Redesigning a Binder for the GTP-Binding Protein EngB, One Trial at a Time

The target is the probable GTP-binding protein EngB from a Parcubacteria group bacterium.

Target sequence: MNVTYVKSLTKIEDIPVSHKPQVAFVGRSNVGKSTLINHLAHQKNLARVSSEPGRTQTINLFDVDKKLVLVDLPGYGYAKTSKEKREAFSEMLNDYLALSKQLKLVFLIIDARIGPTDLDRNMLDDLAHSDLEIVMILNKVDKLNQSELAKLKSTLACEYPGMELIPHSSVTNKGRNEILQAMKKIE

Starting binder sequence: MLRREREALRKIAAFAREYRDFFRRGELSDDEIVEVFRRRFRRYFPPEELERALRVYRRFLSR

Computed backbone of the complex, before any changes:
């Protein structure tokens, strides 16, 4: 898999016009989204992590094998984020979901150690009103034993019937191939 | 015009203004533009009020 950085944007309408399908990655700030993207690509510094409060959040675009566009959306729920900034994120996301004809798949990344937060559930509500395929990535599962993982999967299957769940760890390489296979289906 | 219908129309107009350059690219038909508006706002307004607002806005698109 060959992944190359294309550009960073602050507005969803600036995503270049293309016939390529899009896959988006979204998750709460510090869920490990940048680490996951770098792991998928086998590249250490492709997606950068920012922990600085008040830093302008961007939409980062990557080309995948010249066949699809990976859209790295800003993290939500940053600890010092104002109510206004959280609402603006939701508005931007709903604008993107309505405007993009090429968006085919969204990966929602949650931290498996804590399960879905209220912010994650709010994000799922926004996504569920779209006709998009949604896949939940249960990140950092190397921190769980088998009983804890089974309980999380059972709880999520009950709460979100039919939702595809992919357990993932950048430490153990678990789930990488499943994520790549989901991306190949939209090519 | 009902209060909810008027509010829906204002939201649609604001959205259309914010993304004017996107819609002006001419890649979408009027029907496709209305469907974008429907997708954007269907969770926030009762279906009847939204559809009435969309019919009002559609008349402006045809001009």

Every structure and every binding effect described here is a computed estimate, not a measurement, and only experiments could confirm it.

Trial 1 combines two mutations in the binder's second helix: R to K at position 40 and Y to E at position 44. R40 forms salt bridges with the target's E91 and D95 and rests against N94 and A98, all on one target helix. Y44 only grazes N94. Computed binding goes down, and the starting design remains the baseline. Neither new side chain is placed reliably by the model. Lysine keeps the positive charge but has a smaller charged group, which may serve two acids less well, though the pair leaves the blame unassigned.

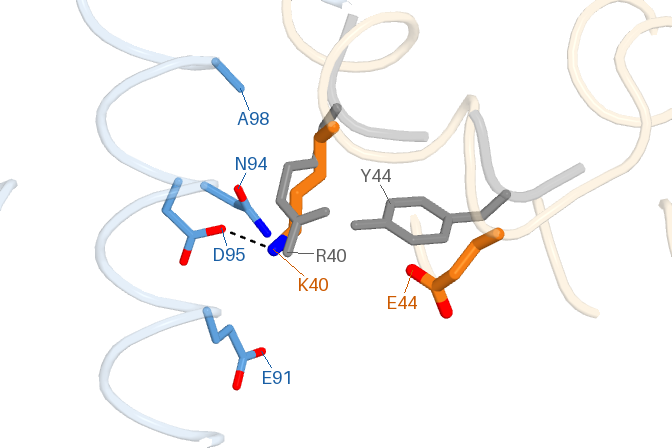
R to K at position 40 and Y to E at position 44, with the old side chains in gray, the new ones in orange and the target's E91, N94, D95 and A98 in blue. These views use one predicted model apiece and draw its polar contacts as dashes; some don't hold up in repeat predictions, and the text doesn't count them.

Trial 2 makes one mutation in the first helix, Y to H at position 19. Y19 lies against the target's I12, E13, D95 and L99, and also hydrogen-bonds to D95. Predicted binding is weaker, so the baseline stands. The model gives H19 no dependable position. Histidine is smaller than tyrosine and probably fills this mixed greasy and acidic site less completely.

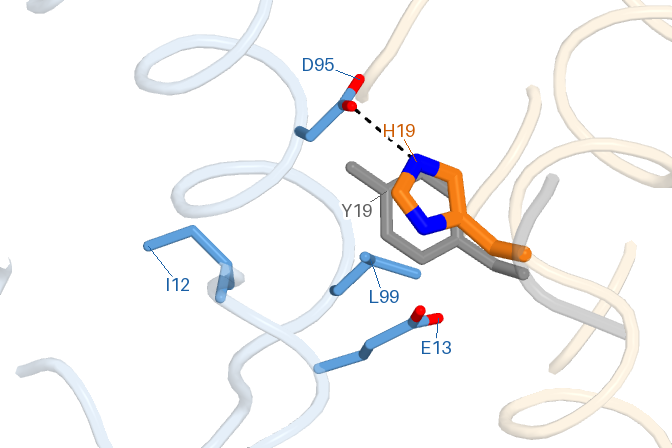
Y to H at position 19, shown with the target's I12, E13, D95 and L99.

Trial 3 returns to the second helix with R to K at position 43 and Y to F at position 44. R43 forms a salt bridge with the target's D126 and lies against D126 and H129, while Y44 makes slight contact with N94. The modelled interaction is about as strong as before, and the baseline is kept. K43 holds the bridge to D126, still touches H129 and gains a hydrogen bond to N94; F44 grazes N94 just as Y44 does. The preserved positive charge plausibly explains the small effect.

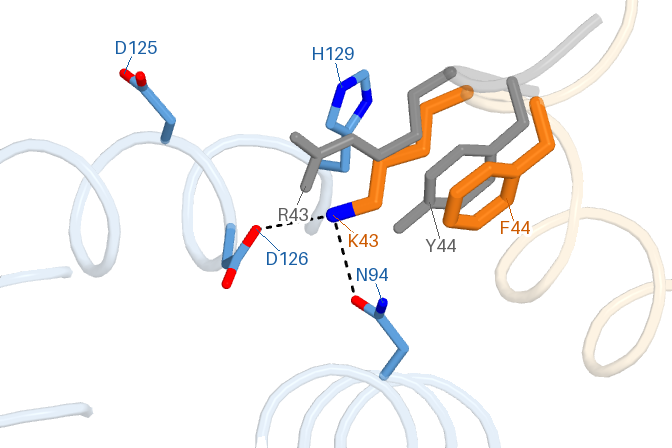
R to K at position 43 and Y to F at position 44, shown with the target's N94, D125, D126 and H129.

Trial 4 pairs F to Y at position 22 with G to R at position 26, both in the first helix. F22 sits against the target's L99, and G26 has no lasting contact. Predicted binding is stronger, and the double mutant becomes the new baseline. Y22 now touches E13 as well as L99 and hydrogen-bonds to the backbone of L99. R26 hydrogen-bonds to the backbone of I15 and lies against V17. The added polar groups likely help, but the trial cannot divide the gain between them.

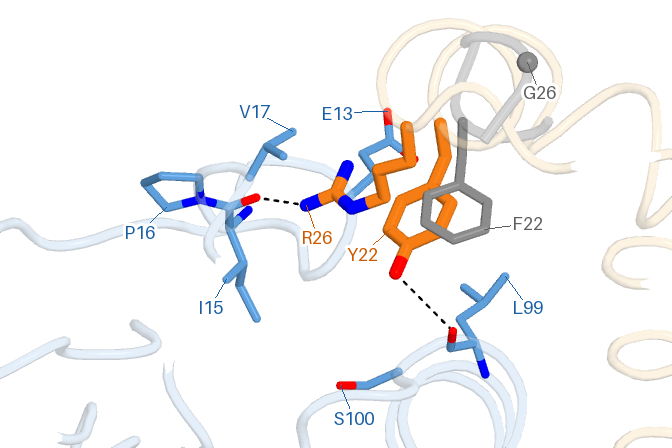
F to Y at position 22 and G to R at position 26, shown with the target's E13, I15, P16, V17, L99 and S100.

Trial 5 changes two charged residues of the second helix: E to Q at position 32 and R to M at position 40. E32 forms a salt bridge with the target's K101, and R40 holds E91 and D95 while resting on N94 and A98. Computed binding drops sharply, and the baseline is unchanged. Neither replacement has a trustworthy placement. Both mutations remove a charge that faces its opposite, a likely cause of the loss, although their shares are unknown.

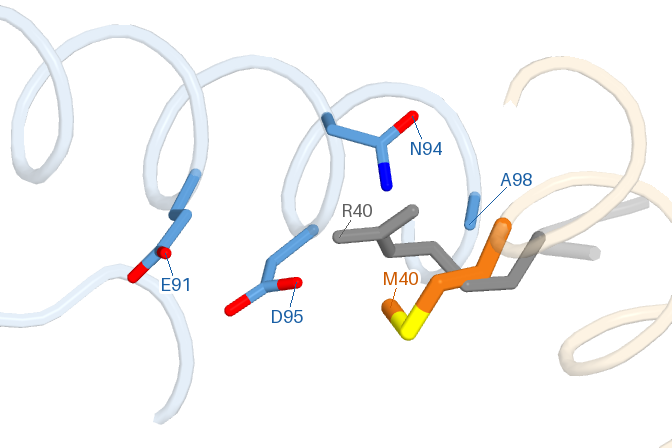
R to M at position 40, shown with the target's E91, N94, D95 and A98.

Trial 6 joins Y to M at position 22 in the first helix with V to N at position 36 in the second. Y22 touches the target's E13 and L99 and hydrogen-bonds to the backbone of L99; V36 lies against A98 and L99. The modelled interaction becomes far weaker, and the baseline holds. The model is unsure where M22 and N36 go. One mutation removes an aromatic ring and the other puts a polar group beside nonpolar residues, so either could contribute.

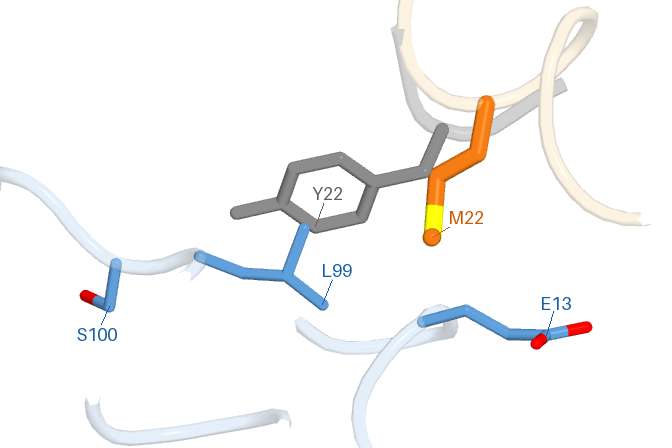
Y to M at position 22, laid onto the earlier design's pose, with the target's E13, L99 and S100.

Trial 7 applies the same kind of change twice, Y to F at position 22 and Y to F at position 57. Y22 has the contacts just described, while Y57, in the third helix, has no steady contact with the target. Predicted binding hardly moves, and the baseline stays. F22 still rests on E13 and L99 but loses the hydrogen bond. The retained aromatic ring may account for most of what this position contributes here.

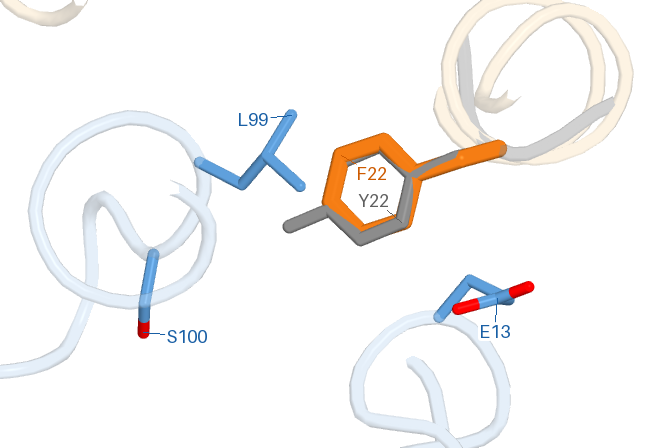
Y to F at position 22, shown with the target's E13, L99 and S100.

Trial 8 reverses a charge in the third helix, R to E at position 55. R55 has no steady contact with the target. Computed binding goes up, and this variant becomes the baseline. E55 does not touch the target either, so the contacts offer no explanation for the gain.

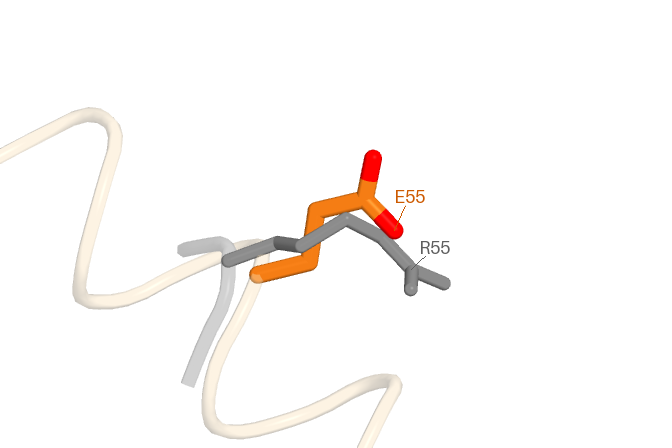
R to E at position 55, where no target residue is close enough to be drawn.

Trial 9 alters two arginines of the second helix, R to H at position 40 and R to M at position 43. R40 bridges to the target's E91 and D95 and rests on N94 and A98; R43 bridges to D126 and touches H129. Predicted binding is much weaker, and the baseline remains. Neither new residue can be placed with confidence. Facing three acids, the site probably suffers from the loss of full positive charge, but the two mutations are not separated.

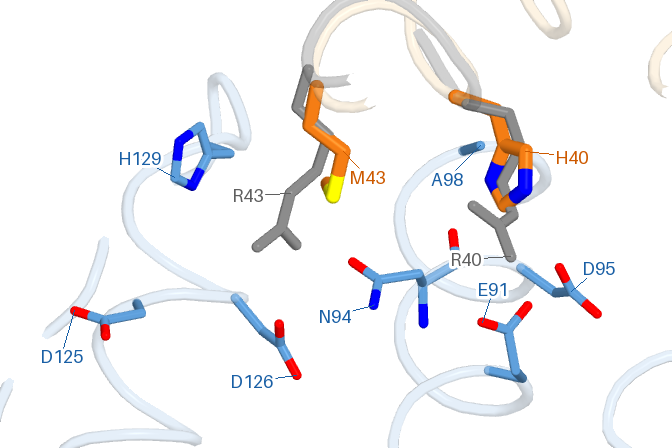
R to H at position 40 and R to M at position 43, laid onto the earlier design's pose, with the target's E91, N94, D95, A98, D125, D126 and H129.

Trial 10 tests Y to H at position 22 alone. Y22 lies against the target's E13 and L99 and hydrogen-bonds to the backbone of L99. The modelled interaction weakens greatly, leaving the baseline in place. H22 has no reliable position. Histidine is smaller and more polar than tyrosine or phenylalanine, which may suit the nonpolar L99 poorly.

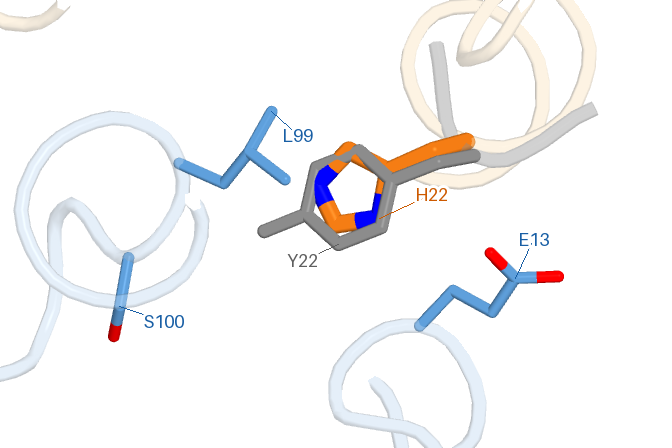
Y to H at position 22, shown with the target's E13, L99 and S100.

Trial 11 combines Y to L at position 19 with R to G at position 43. Y19 touches the target's I12, E13, D95 and L99 and hydrogen-bonds to D95, while R43 bridges to D126 and rests on H129. Computed binding falls steeply, and the baseline is retained. The model settles neither residue. Leucine cannot make the hydrogen bond and glycine has no side chain to carry a charge, so both changes plausibly cost something.

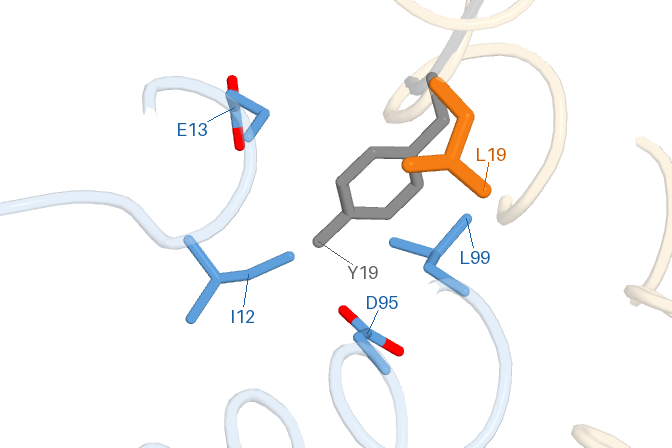
Y to L at position 19, laid onto the earlier design's pose, with the target's I12, E13, D95 and L99.

Trial 12 pairs L to D at position 28, in the loop after the first helix, with V to A at position 36. L28 has no steady target contact, and V36 lies against the target's A98 and L99. Predicted binding is stronger, and the pair forms the new baseline. D28 gains a salt bridge with K101, whereas A36 merely grazes A98. Nearby, R26 trades its hydrogen bond to the backbone of I15 for one to the backbone of L99 and comes close to the like-charged K101; Y22 loses its own bond to that backbone. The new opposite-charge pair is a likely source of the gain, though the mutations were not tried apart.

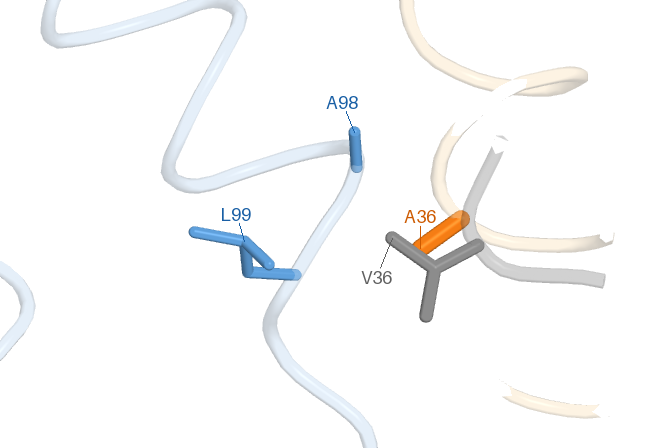
V to A at position 36, shown with the target's A98 and L99.

Trial 13 brings F to I at position 15 and R to Q at position 25, both in the first helix. F15 lies against the target's D95 and L99, and R25 hydrogen-bonds to the backbone of E13. The modelled interaction is far weaker, and the baseline stands. Both replacements lack a dependable placement. Isoleucine gives up the aromatic ring and glutamine is shorter than arginine; either loss may matter.

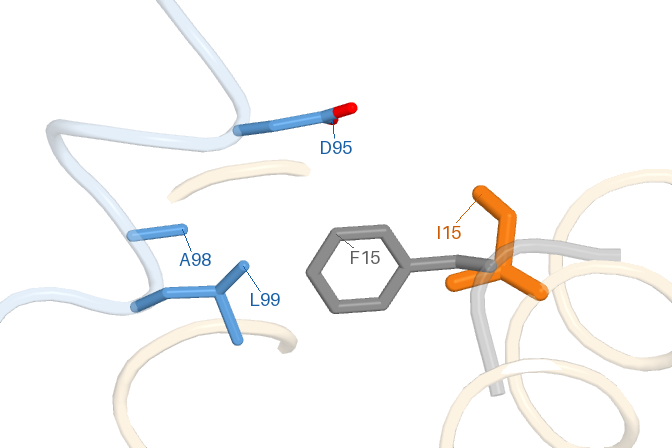
F to I at position 15, laid onto the earlier design's pose, with the target's D95, A98 and L99.

Trial 14 changes Y to G at position 19 and A to K at position 36. Y19 touches the target's E13, D95 and L99 and hydrogen-bonds to D95; A36 has only a light contact with A98. Computed binding goes down by a large margin, so the baseline is unchanged. Neither G19 nor K36 is confidently modelled. Glycine removes every side-chain contact of the tyrosine, a probable cost, but the lysine's share is unknown.

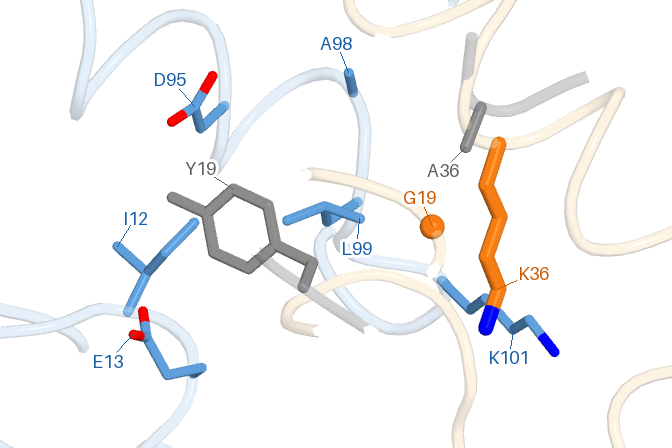
Y to G at position 19 and A to K at position 36, laid onto the earlier design's pose, with the target's I12, E13, D95, A98, L99 and K101.

Trial 15 tries Y to F at position 22 by itself. In this baseline Y22 rests on the target's E13 and L99 without a hydrogen bond. Predicted binding is weaker, and the baseline is kept. F22 touches the same two residues, so the listed contacts do not explain the loss.

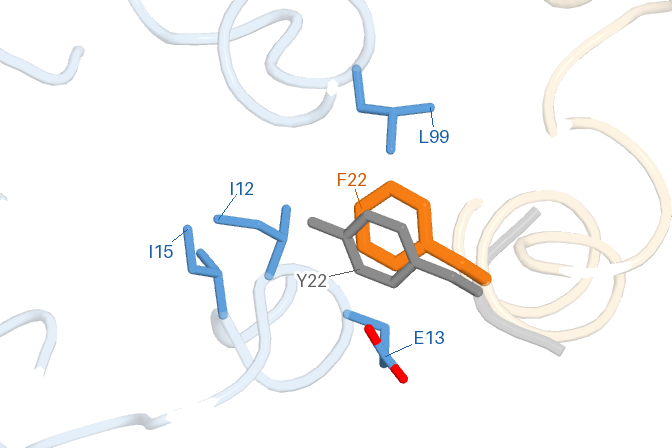
Y to F at position 22, shown with the target's I12, E13, I15 and L99.

Trial 16 isolates R to K at position 43. R43 bridges to the target's D126 and also lies against D126 and H129. The modelled interaction becomes much weaker, and the baseline holds. K43 has no settled position here, unlike in trial 3, where it was paired with F44 in the starting design and changed little. Lysine's smaller charged group may be a less secure partner for D126, but why the two backgrounds differ remains unclear.

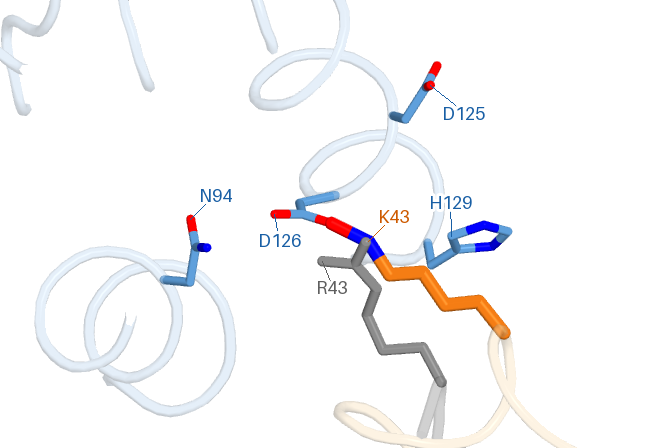
R to K at position 43, shown with the target's N94, D125, D126 and H129.

Trial 17 reverses a charge in the first helix, E to K at position 18. E18 sits near the target's E13 and D95, both also negative. Computed binding goes up, and the variant becomes the baseline. K18 forms a salt bridge with D95, so replacing repulsion with attraction is the likely reason.

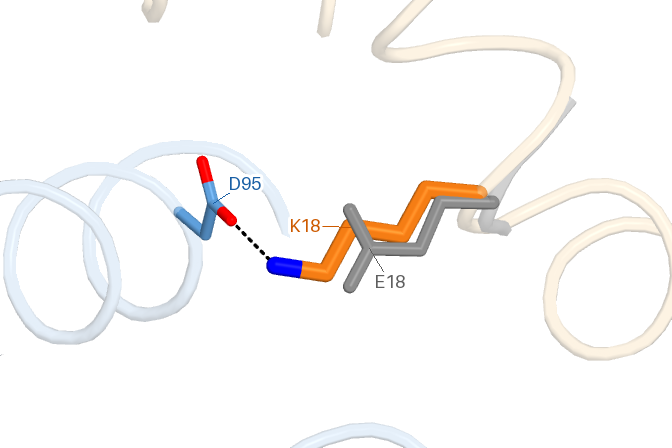
E to K at position 18, shown with the target's D95.

Trial 18 tests Y to E at position 44 alone. Y44 makes only slight contact with the target's N94. Predicted binding is about the same, and the baseline is not replaced. E44 has no steady target contact, and R40 loses its bridge to E91, perhaps because a negative charge now lies nearby on the same helix.

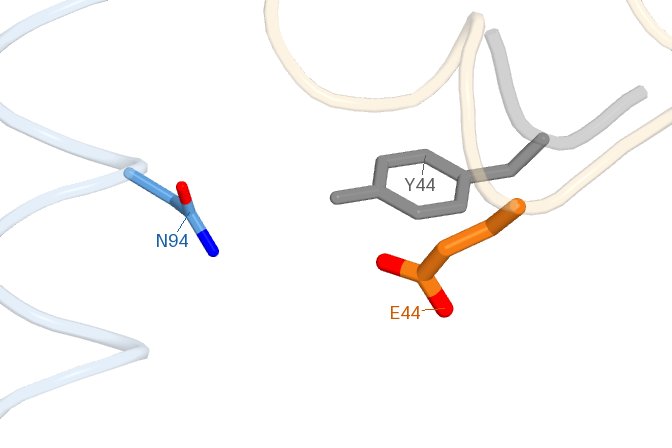
Y to E at position 44, shown with the target's N94.

The best design overall is therefore the baseline set in trial 17, with predicted binding far stronger than the starting design's. It carries K18, Y22, R26, D28, A36 and E55.

Final binder sequence: MLRREREALRKIAAFARKYRDYFRRREDSDDEIVEAFRRRFRRYFPPEELERALEVYRRFLSR

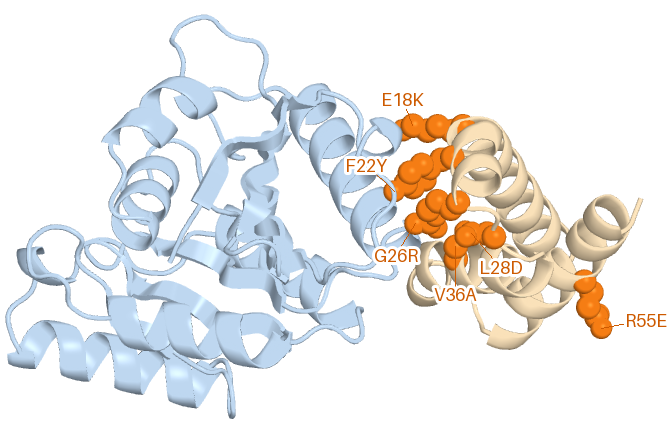
The whole final complex, with the target in pale blue, the binder in pale orange and the side chains that differ from the start as orange spheres.

The predictions favor a binder that matches this target's charges around a small nonpolar patch. On the first helix, aromatic residues at positions 15, 19 and 22 lie along L99. Position 19 favors tyrosine: histidine alone weakens predicted binding, and leucine and glycine appear only in pairs that fare far worse. Position 22 needs an aromatic ring, with tyrosine equal to or better than phenylalanine and histidine poor. The case for F15 is less certain, since it was changed only together with R25.

The target's acids, E91, D95 and D126, call for positive charge. Lysine at position 18 suits D95, and arginine is the safest choice at positions 40 and 43, although lysine at 43 gave mixed results. K101 calls for the reverse: D28 and E32 both bridge to it, though neither was tested alone. Position 36 accepts alanine, while asparagine and lysine there occur only in failing pairs. Position 44 tolerates change. R39 and R42 also make polar contacts but were never varied, so their importance is untested.

What to avoid, on these predictions, is negative charge facing E13 and D95, loss of charge at positions 40 and 43, and small or flexible replacements for the tyrosine at 19. The gain from E55, far from the interface, is a reminder that contacts do not explain everything.